# Reading an antibody interface on ribonuclease VapC

The target is VapC, a bacterial ribonuclease. The site is mostly helical: two stretches that lie apart in the sequence, along with their neighboring loops, present a mix of charged and hydrophobic side chains to an antibody Fv.

Target sequence: MEHALILETTFLIDLEREFVKGENGPAQRFLESHATCRLFITPTIAGELAAGTSLAERGRWERFLSPLRVLPITDDVSWEYGRASRYLRDNGAMIGGNDLWIAATAVAHGVPVVTRNTRHYRRVPGLDVRGYSMDG

Starting Fv: VH: EVQLVQSGAEVKKPGESLKISCKGSGYTSDDYFVGWVRQMPGKGLEWMGIIYPGDSDIRYSPSFQGQVTISADKSITTAYLQWSSLKASDTAMYYCARVELLDSQTYWGQGTLVTVSS VL: DIVMTQTPLSSPVTLGQPASISCRSSQSLENFLGNIYLSWLQQRPGQPPRLLIYDAYYRASGVPDRFSGSGAGTDFTLKISRVEAEDVGVYYCMQYIQMQITFGGGTKVEIK

Every structure and binding outcome here is predicted from a model, not measured. Numbering runs sequentially along each chain, without an antibody numbering scheme. Each mutant is built on the running best, which at first is the starting Fv.

## CDR-H3 and the light-chain loops

With heavy-chain E100D and light-chain L33F introduced, predicted affinity for the target holds about steady. Heavy-chain residue 100 only grazes target Ser54, whether it is Glu or Asp. Light-chain Leu33 rests against target Pro67, and the larger Phe also reaches Leu12, Leu15 and Leu68. That extra hydrophobic contact brings no evident net benefit, so the starting design stays.

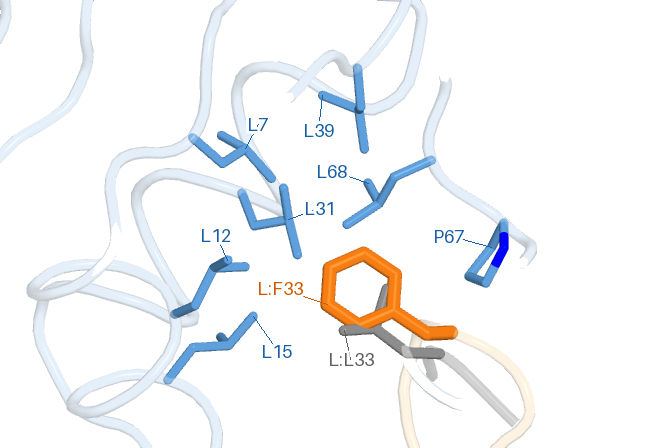
Light-chain L33F near target Leu12, Leu15, Pro67 and Leu68, with the old side chain gray, the new one orange and target residues blue. Each close-up shows one of several predicted models, with close polar atoms joined by dashes; some don't hold up in repeat predictions, and the text doesn't count them.

Heavy-chain D103S with light-chain Y96L, set against the running best, gives the mutant a large advantage in predicted binding. Heavy-chain Asp103 simply leans on target Ser54, whereas Ser hydrogen-bonds to that residue's backbone and contacts target Arg60. Light-chain Tyr96 hardly reaches target Val20, but Leu settles against it. Heavy-chain Arg98 and Glu100 also gain hydrogen bonds to target Thr53, while light-chain Tyr58 loses its bond to target Arg63. The smaller side chains may let both loops seat better, and both are carried forward.

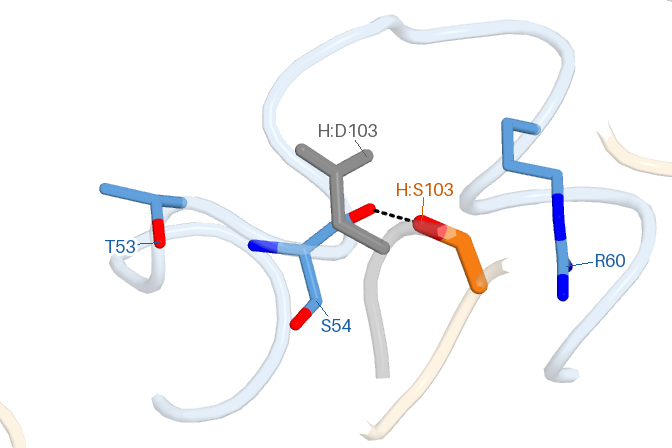
Heavy-chain D103S beside target Thr53, Ser54 and Arg60.

In the mutant with heavy-chain L102M and light-chain N35L, modelled recognition is poorer than in the running best. Met keeps the packing partners of heavy-chain Leu102 and adds target Ile13, but the backbone hydrogen bonds to target Ser54 and Arg60 disappear. Light-chain Leu35 stays on target Phe64 without Asn's bonds to target Glu16 and Arg60. Neighboring heavy-chain bonds go too, suggesting that CDR-H3 shifts, though this pair alone cannot say which mutation is costly.

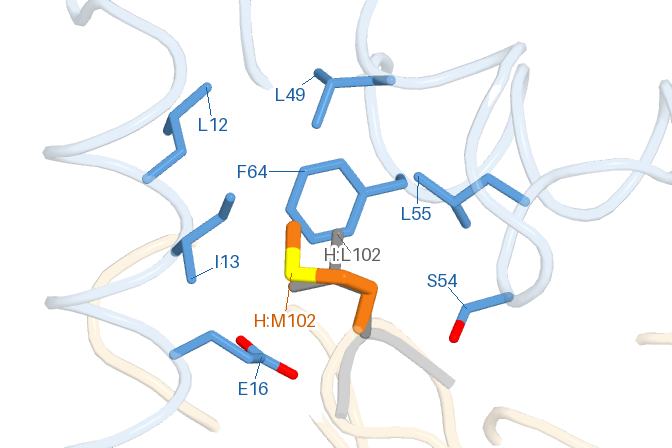
Heavy-chain L102M among target Ile13, Glu16, Ser54, Leu55 and Phe64.

The predicted grip of the heavy-chain S103D, light-chain I97V mutant loosens. Asp trades Ser's hydrogen bond to the target Ser54 backbone for one to the Leu55 backbone, and heavy-chain Glu100 loses contacts with target Thr53 and Ser54. Light-chain Val97 touches target Phe19, as Ile does. Ser may fit this target loop better than a carboxylate, although shortening the Ile could also matter.

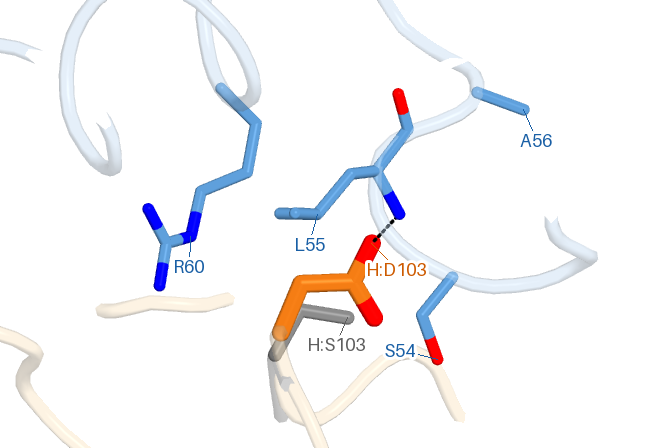
Heavy-chain S103D with target Ser54, Leu55, Ala56 and Arg60.

## Along the target helix from Glu16 to Lys21

With heavy-chain Y52D and D57K introduced, computed affinity falls. Heavy-chain Tyr52 lies against target Arg17 and Lys21 and hydrogen-bonds to the arginine; Asp forms salt bridges with both but loses the packing against Arg17. At heavy-chain 57, Lys exchanges Asp's bridge to target Lys21 for one to target Glu23, removing a close approach of like charges. The charges look well matched, but perhaps these ion pairs cannot repay the lost packing.

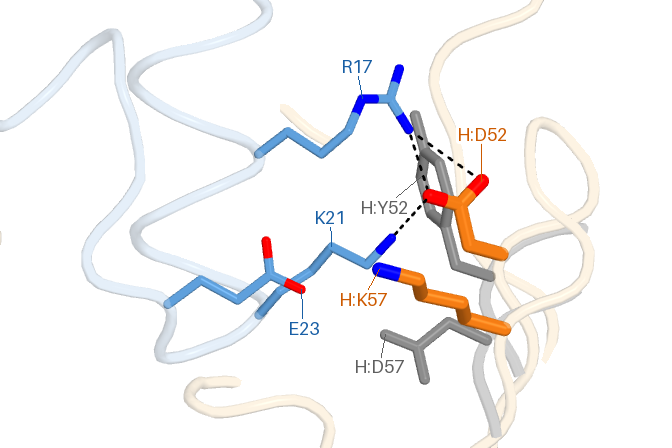
Heavy-chain Y52D and D57K facing target Arg17, Lys21 and Glu23.

Comparing heavy-chain D31E plus light-chain N31S with the running best, the predicted advantage goes to the mutant. In the running best, heavy-chain Asp31 touches only target Ile13. Glu, a methylene longer, keeps that contact and forms a salt bridge with target Arg17. Light-chain Ser31 preserves Asn's hydrogen bond to target Glu16 and its contact with Phe19, while light-chain Leu33 gains packing against target Leu12, Leu15 and Glu16. Either mutation could be responsible, and both are kept.

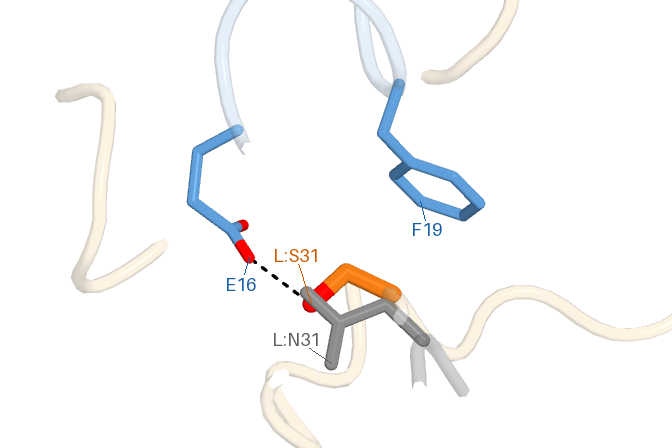
Light-chain N31S next to target Glu16 and Phe19.

In the heavy-chain L101K, light-chain N35D mutant, predicted recognition is far poorer. Heavy-chain Leu101 spans target Glu16, Arg17 and Val20; Lys gives up Glu16 and Val20, touches Ile13 and puts a positive charge beside Arg17. Light-chain Asp35 forms a salt bridge with target Arg60, but sets a negative charge beside target Glu16, where Asn makes a hydrogen bond. Repulsion at both positions is a plausible cause.

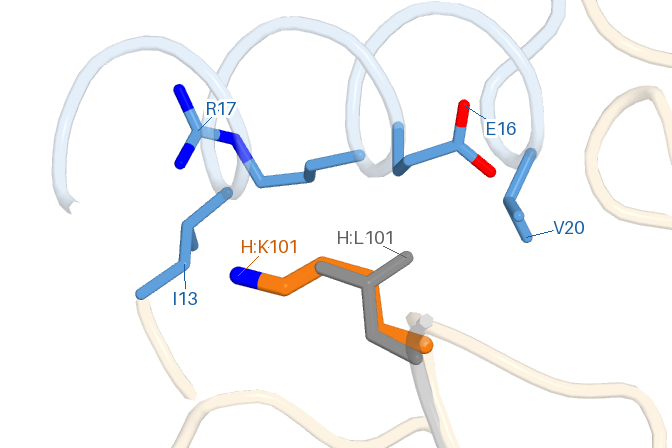
Heavy-chain L101K with target Ile13, Glu16, Arg17 and Val20.

With heavy-chain F33L and light-chain N35S, the modelled grip neither tightens nor loosens appreciably. Heavy-chain Leu33 retains Phe's contact with target Val20 but misses Lys21. Light-chain Ser35 keeps the hydrogen bonds to target Glu16 and Arg60 but no longer reaches Phe64. The smaller pair seems tolerated, and the running best is unchanged.

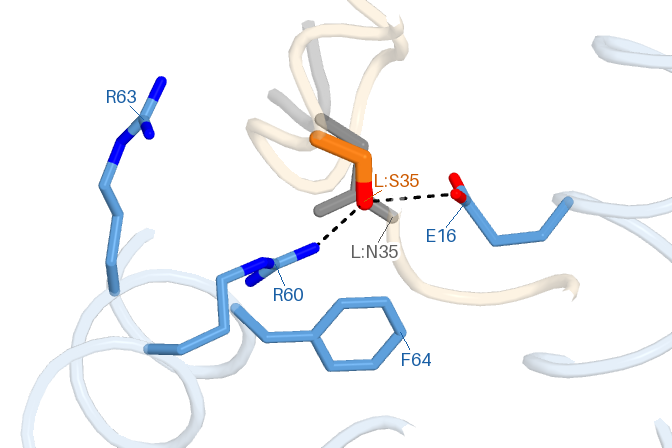
Light-chain N35S amid target Glu16, Arg60, Arg63 and Phe64.

Once heavy-chain Y52F and light-chain I97Y are introduced, expected affinity drops. Heavy-chain Phe52 still lies against target Arg17 and Lys21, but has no hydroxyl to bond with Arg17. Light-chain Tyr97 contacts target Phe19 just as Ile does, adding bulk without a new partner. Both replacements of heavy-chain Tyr52 are consistent with a preference for ring and hydroxyl together, though neither comes alone.

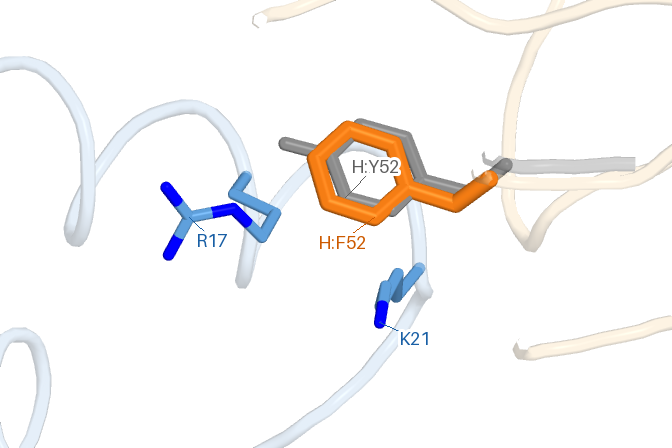
Heavy-chain Y52F alongside target Arg17 and Lys21.

Heavy-chain E31W with light-chain S31L leaves the running best far ahead in predicted binding. Trp keeps Glu's contact with target Ile13 but forfeits the salt bridge to target Arg17. Leu likewise stays on target Phe19 but cannot replace Ser's hydrogen bond to target Glu16. Heavy-chain Tyr52, Glu100 and Ser103 lose hydrogen bonds as well, so the cost probably reflects a wider loss of polar pairing.

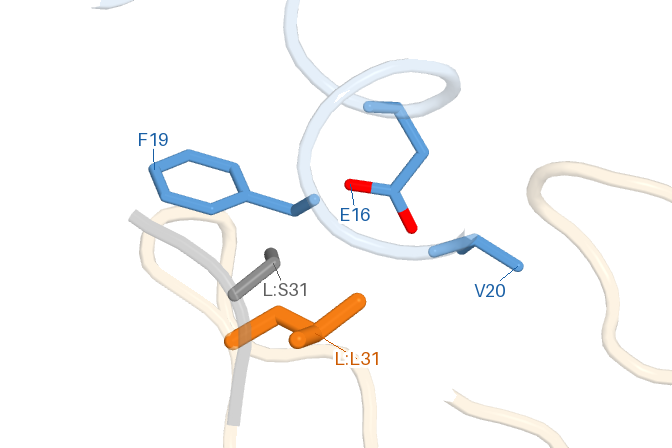
Light-chain S31L near target Glu16, Phe19 and Val20.

In the heavy-chain F33W, L101N mutant, computed recognition is much poorer than in the running best. The original Phe and Leu both touch target Val20, so a bulkier ring and a polar amide might disrupt a shared hydrophobic patch. That remains a guess, because this mutant cannot be placed reliably enough to read its contacts.

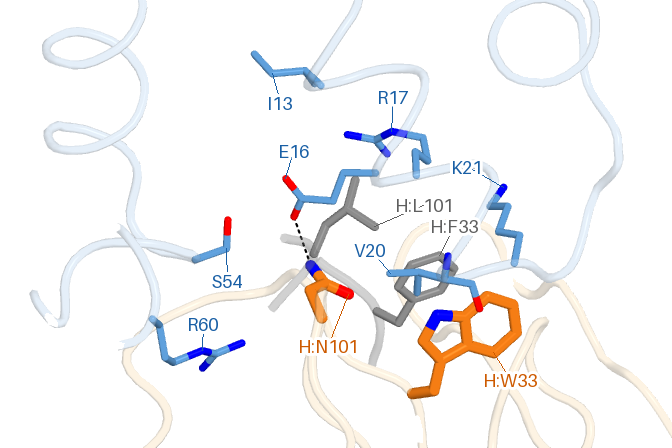
Heavy-chain L101N and F33W with target Glu16, Arg17, Val20 and Lys21.

## Around target Arg60, Arg63 and Glu16

The predicted grip of the heavy-chain L101I, light-chain D55Y mutant loosens sharply. Ile, which branches nearer the backbone than Leu, keeps target Arg17 but loses Glu16 and Val20. Light-chain Asp55 forms salt bridges with target Arg60 and Arg63, whereas Tyr finds no lasting contact. Altered shape and lost charge pairing may both contribute.

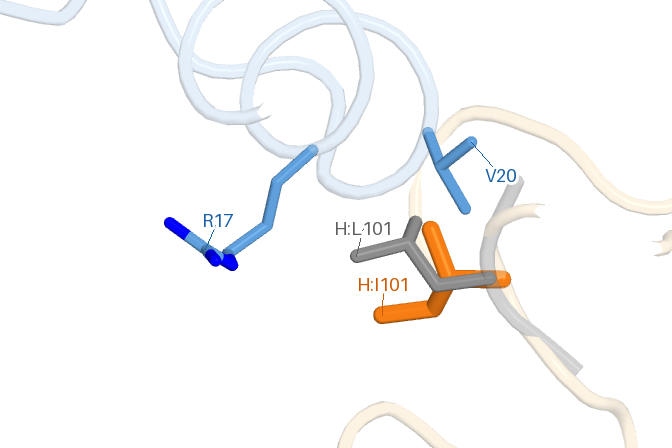
Heavy-chain L101I by target Arg17 and Val20, with the old binder laid onto the new pose.

With heavy-chain S104Q and light-chain N35L introduced, predicted affinity rises. Heavy-chain Ser104 has no consistent contact in the running best, and Gln only brushes target Arg60. Light-chain Leu35 keeps target Phe64 while giving up Asn's bonds to target Glu16 and Arg60. Elsewhere, heavy-chain Leu102 picks up target Ser54 and light-chain Phe32 picks up target Pro67, but other contacts vanish, so the gain has no clear explanation. Both mutations are carried forward. Since N35L also appears in the earlier setback with heavy-chain L102M, that result may owe more to the Met or to the different background.

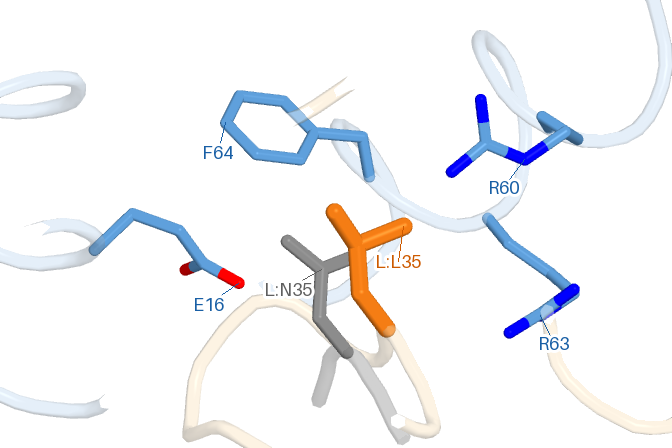
Light-chain N35L among target Glu16, Arg60, Arg63 and Phe64.

Between the heavy-chain S103T, light-chain D55W mutant and the running best, modelled binding favors the running best. Heavy-chain Ser103 sits against target Ser54, while Thr contacts target Arg60 instead. Trp lies along target Arg60 and Arg63 but cannot reproduce Asp's salt bridges. Both mutants with an aromatic at light-chain 55 fall behind, suggesting that these arginines prefer an acid.

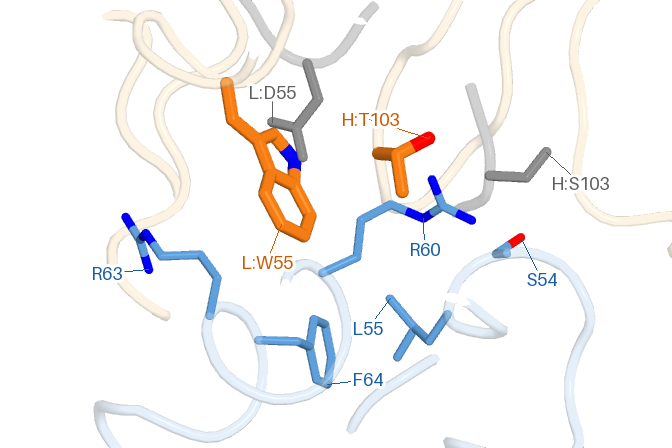
Light-chain D55W and heavy-chain S103T with target Ser54, Arg60 and Arg63.

In the heavy-chain Q104Y, light-chain Y37F mutant, recognition is predicted to be far poorer. Light-chain Phe37 retains target Phe19 and Val20 but loses both Tyr's hydrogen bond and its packing with target Glu16. Heavy-chain Tyr104 bonds to that glutamate instead, where Gln merely skims target Arg60. A hydroxyl supplied from elsewhere may be a poor substitute, or the new ring may carry its own cost.

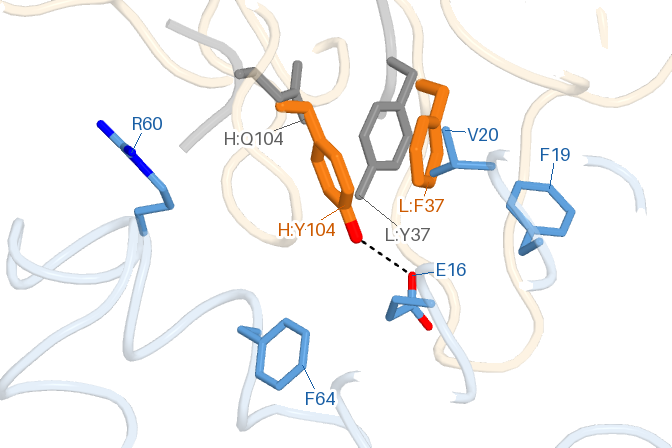
Light-chain Y37F and heavy-chain Q104Y around target Glu16, Phe19, Val20 and Arg60.

The computed grip of the light-chain I36Q, Y58W mutant weakens. Light-chain Ile36 has only a glancing contact with target Arg63, and Gln has no stable partner. Trp keeps light-chain Tyr58's contact with target Arg60 but trades target Glu57 for Gly59. The backbone of light-chain Gly34 also loses its hydrogen bond to target Arg63, which may indicate a shift in CDR-L1. Neither mutation is kept.

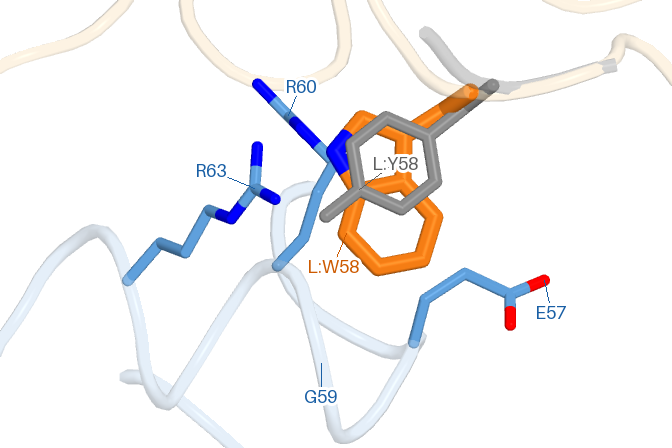
Light-chain Y58W beside target Glu57, Gly59, Arg60 and Arg63.

## The whole interface

The best design overall carries heavy-chain D31E, D103S and S104Q with light-chain N31S, N35L and Y96L. It is predicted to bind far better than the start, and its interface is modelled with confidence.

Final Fv: VH: EVQLVQSGAEVKKPGESLKISCKGSGYTSDEYFVGWVRQMPGKGLEWMGIIYPGDSDIRYSPSFQGQVTISADKSITTAYLQWSSLKASDTAMYYCARVELLSQQTYWGQGTLVTVSS VL: DIVMTQTPLSSPVTLGQPASISCRSSQSLESFLGLIYLSWLQQRPGQPPRLLIYDAYYRASGVPDRFSGSGAGTDFTLKISRVEAEDVGVYYCMQLIQMQITFGGGTKVEIK

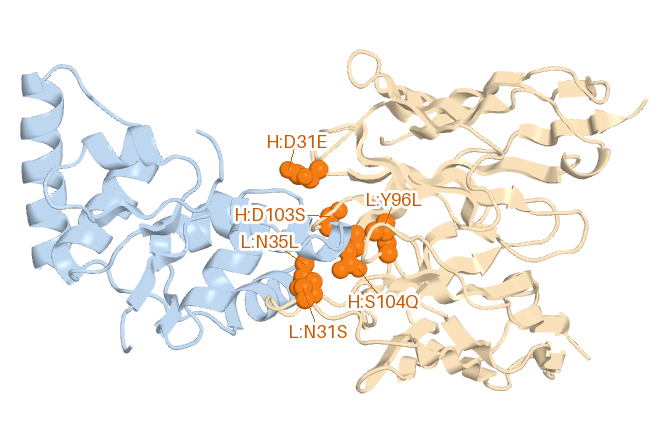
The final complex, with the target pale blue, the binder pale orange and side chains that differ from the start as orange spheres.

Because the mutations come in pairs, preferences at single positions are inferences. The predictions favor a hydrophobic center, with heavy-chain Leu101 across target Glu16, Arg17 and Val20, and heavy-chain Leu102 against target Phe64. Light-chain Phe32, Leu33 and Ile97 extend the packing, while the backbone of light-chain Gln98 and Met99 hydrogen-bonds to that of target Val20.

Around this center, they favor a well-placed partner for each main target charge: light-chain Ser31 and Tyr37 for Glu16, heavy-chain Glu31 and Tyr52 for Arg17, heavy-chain Asp55 and Asp57 for Lys21, and light-chain Asp55 for Arg60 and Arg63. A small Ser suits heavy-chain 103, in company with Leu at light-chain 96. Position 33 on either chain appears to accept Leu or Phe, and light-chain 35 accommodates several neutral residues.

The changes to avoid, on these predictions, are putting like charges beside target Glu16 or Arg17, replacing heavy-chain Leu101, and trading those favored hydroxyls and acids for hydrophobic bulk.